The target is a BON domain-containing protein from Cupriavidus, possibly a single domain of it: MGGYPAGNQSGAAAPVNPRADPAPMGMAAEMSGATSDRAITMNVKSQLLAEKGLTSSGIQVSTQDGVVRLSGTVKNDSERLTALNATRSVAGVKSVEDAMRVGK

The starting binder is a nanobody (VHH): QVQLQESGGGLVQAGGSLRLSCAASGRISGIVLIGWYRQAPGKERELVATIFSGGRTVYADSVRGRFTIARDNAKNTVYLQMNSLNPEDTAVYYCNAFTRIPGTNTYRVYWGQGTQVTVSS

The site combines a helical face of the target (L81, T82, L84, N85, R88, S89) with the neighboring stretch from K94 to D98, most of it a strand. The binder's CDR1, CDR2 and framework meet the helix, while CDR3 reaches both elements and pairs with the strand through backbone hydrogen bonds. Residues are numbered sequentially along each chain, not by an antibody scheme.

All structures and outcomes here are computed predictions, not laboratory measurements. Each mutant is built on and compared with the parent, the best design up to that point.

## Mutant 1: N96W + A97W

In CDR3, N96 hydrogen-bonds to target R88, while A97 has no lasting contact. Given N96W + A97W, the binder will likely bind the target far worse.

No reliable bound structure emerges. Adjacent tryptophans may crowd the base of the loop and cost the hydrogen bond, though their effects cannot be separated. The starting design remains the parent.

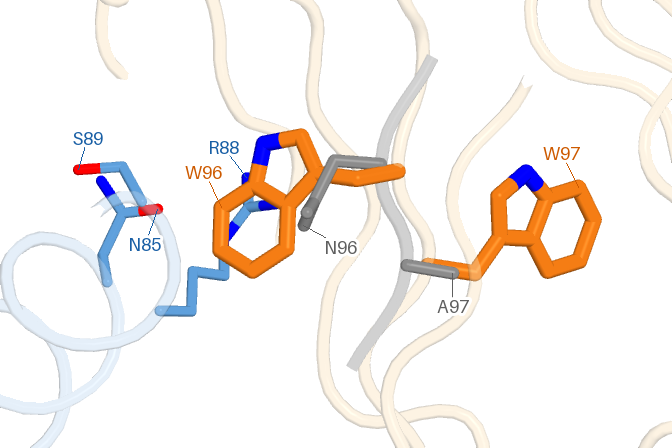
N96W + A97W overlaid on the parent's pose near target N85, R88 and S89, with old side chains gray, new ones orange and target residues blue. Here and below, any dashes link polar atoms that lie close in one sampled model; the text counts only contacts that most of the models share.

## Mutant 2: Y107L

Y107, in CDR3, rests against target L84 and D98 and makes a backbone hydrogen bond with target V96. Once Y107L is in the sequence, predicted affinity is much lower.

The mutant cannot be placed on the target with confidence and is dropped. Leucine has the same backbone groups, so the loss probably lies in the side chain: tyrosine's flat ring may bridge helix and strand in a way leucine cannot.

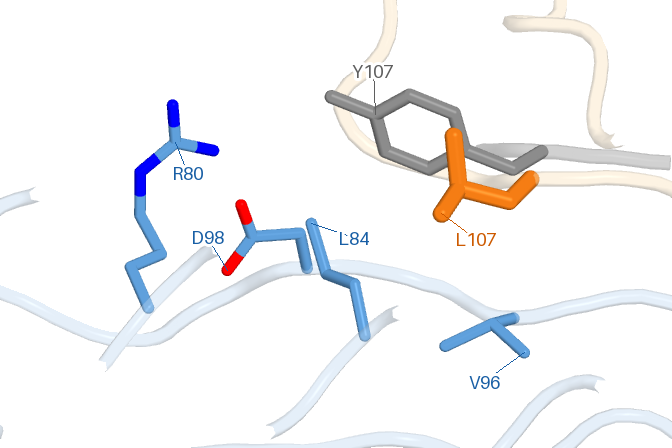
Y107L overlaid on the parent's pose, with target R80, L84, V96 and D98.

## Mutant 3: Y107E + R108Y

This mutant replaces the same tyrosine along with its neighbor R108, which only grazes target K94 and S95. Modelled binding under Y107E + R108Y is severely impaired.

Again there is no dependable pose, and the parent stays. Glutamate would put a negative charge beside the target's greasy L84 and acidic D98, a plausible cause, although R108Y may contribute.

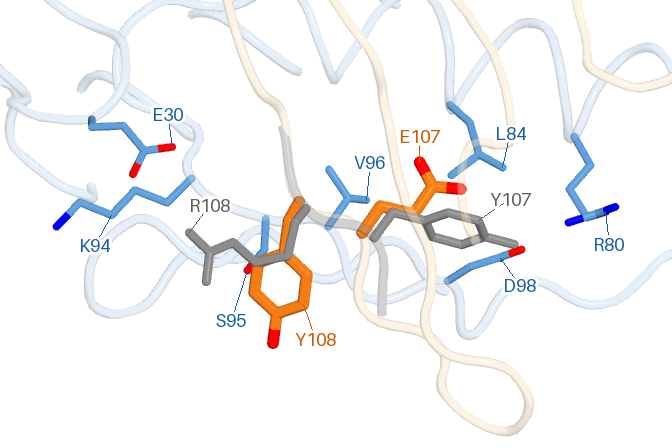
Y107E + R108Y overlaid on the parent's pose, with target residues including L84, K94, S95 and D98.

## Mutant 4: F98V

The binder's F98, in CDR3, lies against target L84, R88 and V96. Per the model, F98V probably impairs recognition of the target severely.

The complex is too uncertain to read contacts from, and the mutation is discarded. Valine is hydrophobic but short and branched close to the backbone, so it may fail to reach this patch.

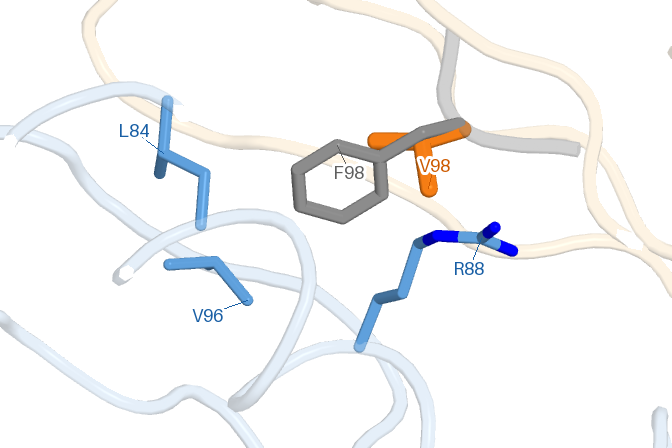
F98V overlaid on the parent's pose, with target L84, R88 and V96.

## Mutant 5: F98L + Y107W

Here both aromatic residues that flank target L84 change, one shrinking and the other growing. The prediction places F98L + Y107W far below the parent.

No convincing pose is found. Tryptophan might be too bulky at 107 or leucine too small at 98, and this mutant alone cannot tell us which. Neither is kept.

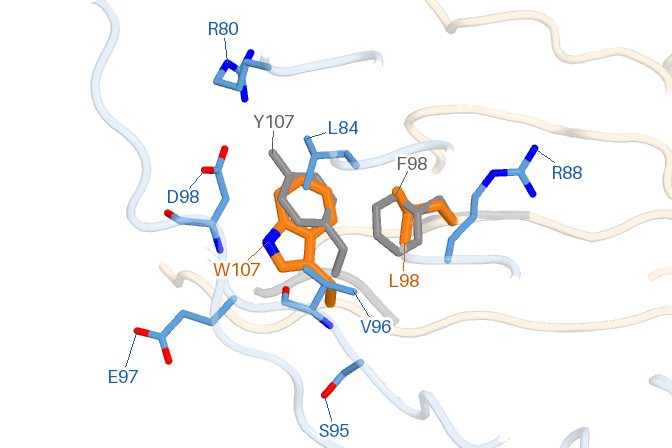
F98L + Y107W overlaid on the parent's pose, with target residues including L84, R88, V96 and D98.

## Mutant 6: G54D + T106I

G54, in CDR2, has no persistent contact, and T106, in CDR3, brushes target S95, V96 and E97. With G54D + T106I, the binder is expected to bind the target better.

I106 now packs against target E97, the pose adjusts, and binder N105 gains a hydrogen bond to the backbone of target D98. D54 makes no steady contact in this model. Isoleucine suits extended backbones and may steady the strand pairing by covering the nonpolar stem of E97, but neither mutation is tested alone. Both enter the new parent.

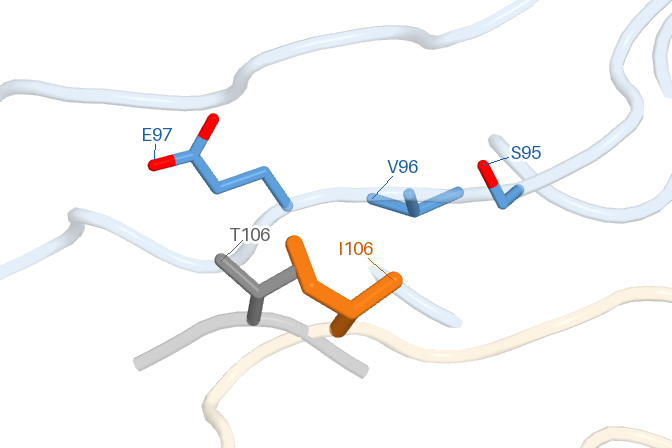
T106I beside target S95, V96 and E97.

## Mutant 7: Y107V

Y107 still spans target L84 and D98, with its backbone bonded to target V96. With Y107V in the sequence, computed affinity falls sharply.

The model offers no trustworthy pose, so tyrosine stays. Valine favors strands, but that is apparently not enough. Taken with the earlier substitutions, this suggests that the site needs tyrosine's particular size and shape.

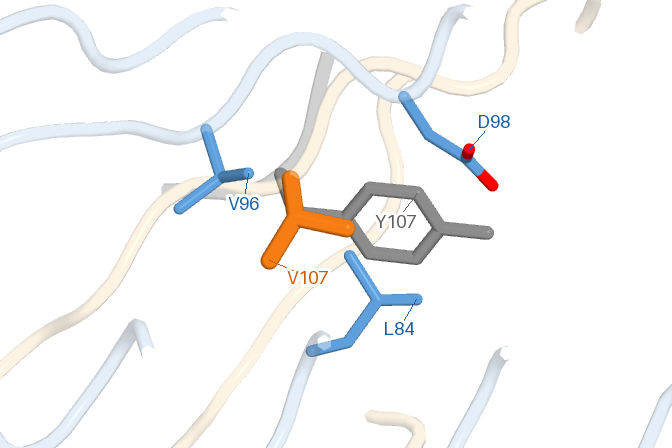
Y107V overlaid on the parent's pose, with target L84, V96 and D98.

## Mutant 8: I34T + N105T

I34, in CDR1, has only a glancing contact with target R88. N105, in CDR3, packs against target D98 and hydrogen-bonds to its backbone through both main chain and side chain. Predicted binding under I34T + N105T is impaired.

T105 retains only the main-chain bond, and T34 remains marginal. The binder shifts, and its Y37 and the backbone of its N96 lose hydrogen bonds to target R88. Position 34 usually points into a nanobody's core, so a polar residue there may unsettle the binding face, but either mutation could be responsible. The parent is unchanged.

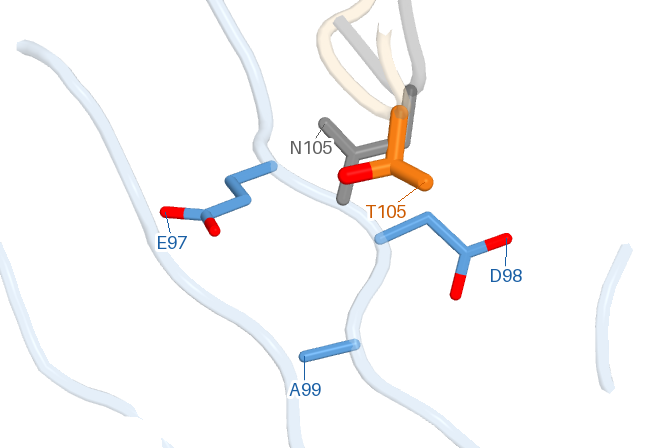
N105T beside target E97, D98 and A99.

## Mutant 9: F98L

F98, which covers target L84, R88 and V96, now becomes leucine with no accompanying change. Per the model, F98L probably enhances recognition of the target.

L98 packs only against target L84, but the binder resettles so that CDR2 gains contacts: F52 with target T82, and R56 with target S78. Leucine may reach the patch that valine misses while letting the binder sit better along the helix. This also casts suspicion on Y107W in mutant 5, although that had a different parent. F98L is carried forward.

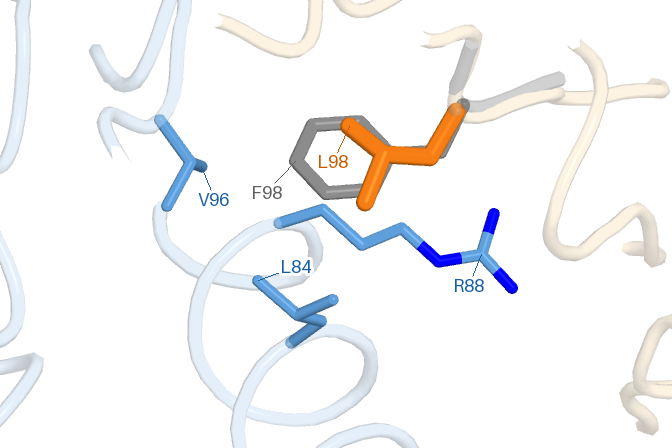
F98L with target L84, R88 and V96, the previous binder overlaid on the new pose.

## Mutant 10: V58S

V58, in CDR2, makes only slight contact with target N85. The prediction puts V58S about level with the parent.

S58 has no stable contact, and binder F52 loses its packing against target T82. Position 58 seems peripheral enough to accept a small polar residue. With nothing gained, valine stays.

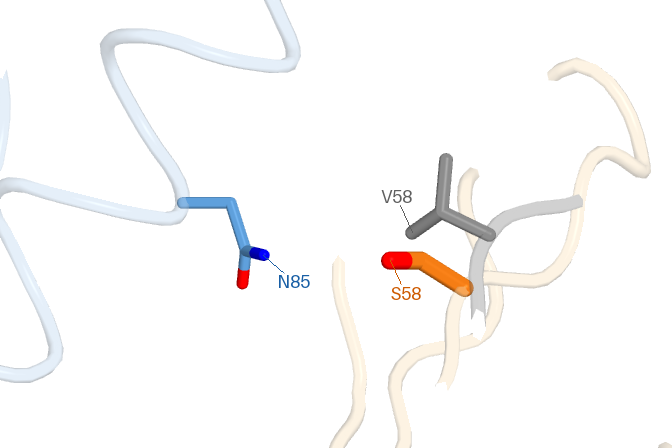
V58S near target N85.

## Mutant 11: R108K

R108 sits at the margin of the interface, skimming target K94 and S95. Given R108K, the binder will likely bind the target about as well as before.

The pose moves, yet lysine skims the same residues. Exchanging one long positive side chain for another probably matters little where so little is touched. The parent keeps R108.

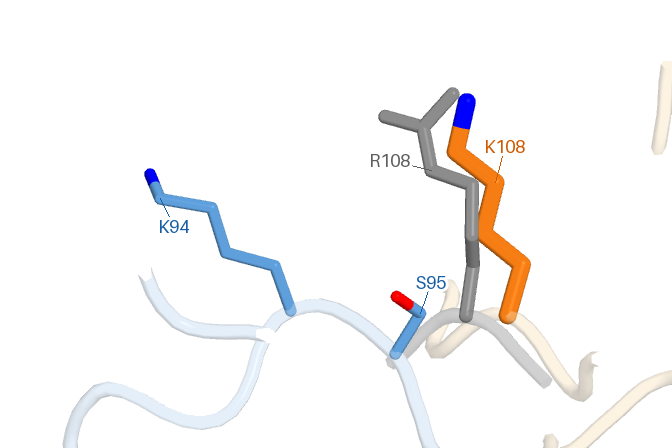
R108K near target K94 and S95.

## Mutant 12: L33A

L33, in CDR1, nestles against L84, N85 and R88 in the target helix. Once L33A is in the sequence, predicted affinity is far lower.

Alanine hardly reaches target N85 and R88. In the shifted pose, binder Y37 loses its packing on target R88 and binder R56 lets go of target S78. Binder Y107 and R108 gain contacts with the strand, which do not compensate. Leucine's bulk probably seats the binder on the helix, and it is retained.

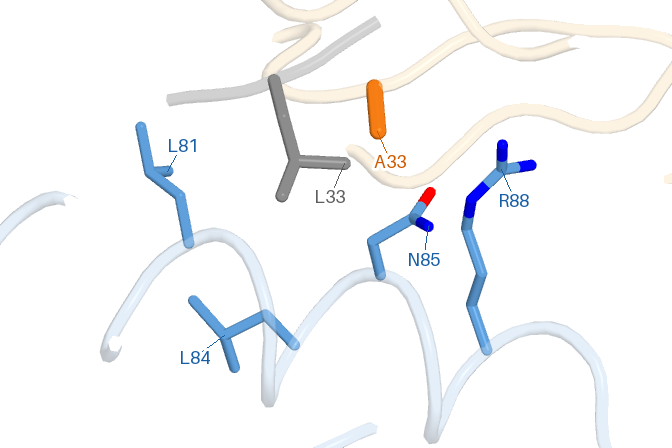
L33A with target L81, L84, N85 and R88.

## Mutant 13: G35Q + L98M

G35, in CDR1, lies just within reach of target R88, and L98 rests on target L84. Modelled binding under G35Q + L98M is strongly impaired.

The new contacts look attractive: Q35 hydrogen-bonds to target N85 and R88, and M98 packs against target L84 and R88. However, the pose changes, binder L33 loses its packing on target L84 and R88, and binder Y37 loses its packing on R88. A side chain where glycine left room may push these neighbors away, though methionine could share the blame. Both mutations are discarded.

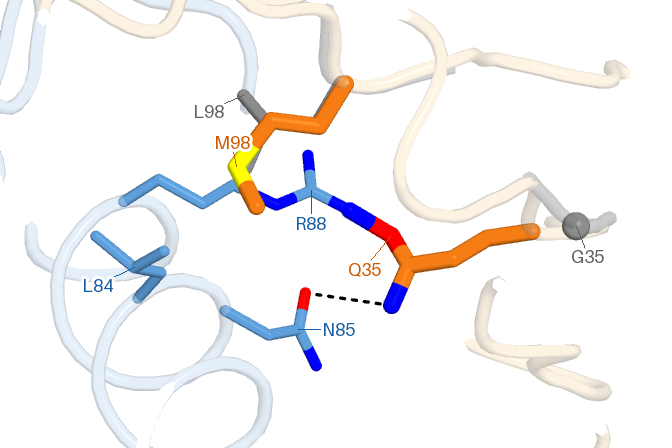
G35Q + L98M with target L84, N85 and R88, the previous binder overlaid on the new pose.

## Mutant 14: N105T + V109Q

N105 packs against and hydrogen-bonds to target D98. V109, further along CDR3, packs against target K94 and pairs with its backbone. Per the model, N105T + V109Q probably improves recognition of the target.

T105 keeps just the main-chain bond. Q109 leaves target K94 for R88, packing against it and hydrogen-bonding to its backbone. The pose shifts, costing binder L33 its packing on target L84 and R88, and binder Y37 its packing on target S89.

Glutamine's long neutral side chain may provide a useful link to the helix. Since N105T also appears in the less favorable mutant 8, V109Q is the more tempting explanation, but it is never isolated. Both mutations join the parent.

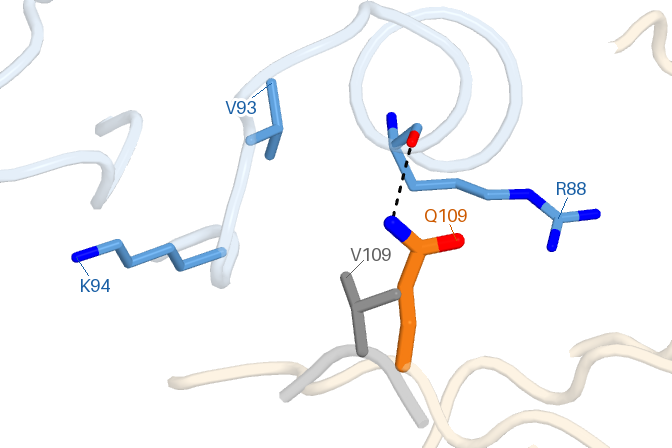
V109Q with target R88, V93 and K94.

## Mutant 15: F52L + T105R

F52, in CDR2, covers target L81, T82 and N85, while T105 pairs with the backbone of target D98. F52L + T105R is predicted to stand roughly level with the parent.

L52 packs only on target N85. R105 keeps the backbone bond and adds packing on target D98, with no salt bridge seen. As the pose moves, binder L33 regains target R88 and binder L98 loses target L84. Gains and losses may cancel, and the parent stays.

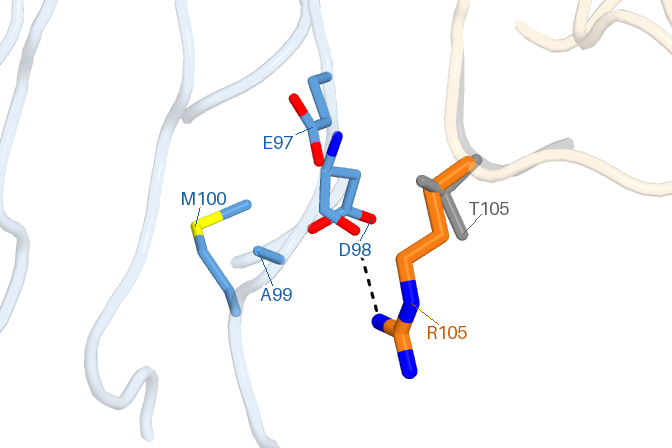
T105R beside target E97, D98, A99 and M100.

## Mutant 16: D54Q + R56K

In the current parent, D54 has come to rest against target L81. R56 hydrogen-bonds to target S78 and T82, and also packs on S78 and bonds to its backbone. With D54Q + R56K, the binder is expected to bind no differently.

Q54 only brushes target D77, S78 and L81, but K56 keeps the side-chain hydrogen bonds to target S78 and T82. The shifted pose also gives binder D61 a salt bridge with target K52. A long hydrogen-bond donor at 56 may be sufficient. Neither mutation is adopted.

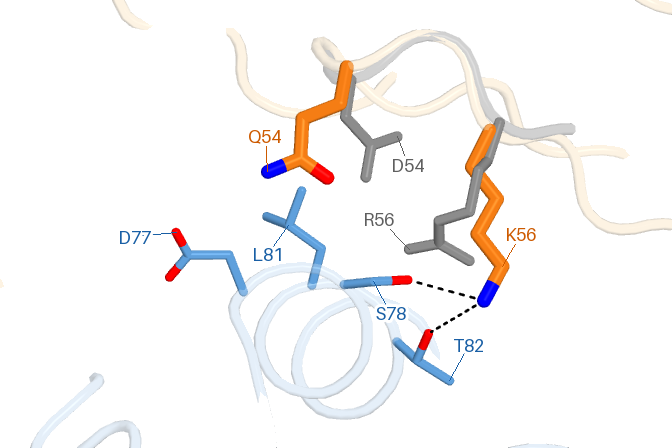
D54Q + R56K with target D77, S78, L81 and T82.

## Mutant 17: F52S + Q109E

F52 lies across target L81, T82 and N85, and Q109 holds target R88 by packing and a hydrogen bond to its backbone. Once F52S + Q109E is in the sequence, computed affinity is much lower.

No credible complex is predicted. Serine removes the nonpolar bulk that leucine partly preserves, and glutamate cannot donate a hydrogen bond to a backbone carbonyl, however appealing its charge near an arginine. Either loss could explain the result, and both mutations are dropped.

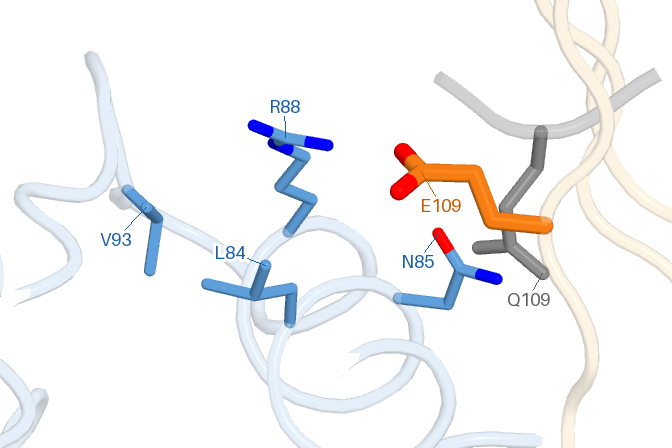
Q109E overlaid on the parent's pose, with target L84, N85, R88 and V93.

## What the target wants from a binder

The best design overall is mutant 14, carrying G54D + F98L + N105T + T106I + V109Q: QVQLQESGGGLVQAGGSLRLSCAASGRISGIVLIGWYRQAPGKERELVATIFSDGRTVYADSVRGRFTIARDNAKNTVYLQMNSLNPEDTAVYYCNALTRIPGTTIYRQYWGQGTQVTVSS

Its interface is modelled with confidence, and it is predicted to bind far better than the starting design.

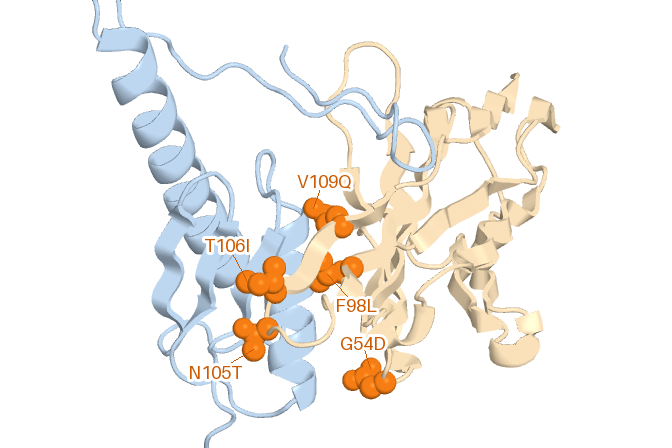
The final complex, with the target pale blue, the binder pale orange and the side chains that differ from the start as orange spheres.

The predictions favor a binder that covers the target helix with well-fitted nonpolar side chains and pairs CDR3 with the strand at target V96 and D98. The clearest preferences are tyrosine at binder 107, across target L84 and D98; leucine at 98, against target L84 and R88; and leucine at 33, against target N85. Binder 52 appears to need hydrophobic bulk, with phenylalanine covering target L81, T82 and N85.

Neutral polar groups surround this packing. Binder Y37, N96 and Q109 hydrogen-bond to target R88, and binder T50 to target N85. A long donor at 56, arginine or lysine, reaches target S78 and T82. I106 packs on target E97, though its benefit, like that of Q109, is seen only alongside another mutation. Binder positions 54, 58, 105 and 108 appear more forgiving.

The predictions argue against replacing Y107 and against shrinking 33 to alanine or 98 to valine. From paired mutations, they also caution against bulk at 35, 96 and 97, and against serine at 52 with glutamate at 109. Added hydrogen bonds do not ensure better predicted binding, so each mutation is best judged by how the whole binder sits on the target.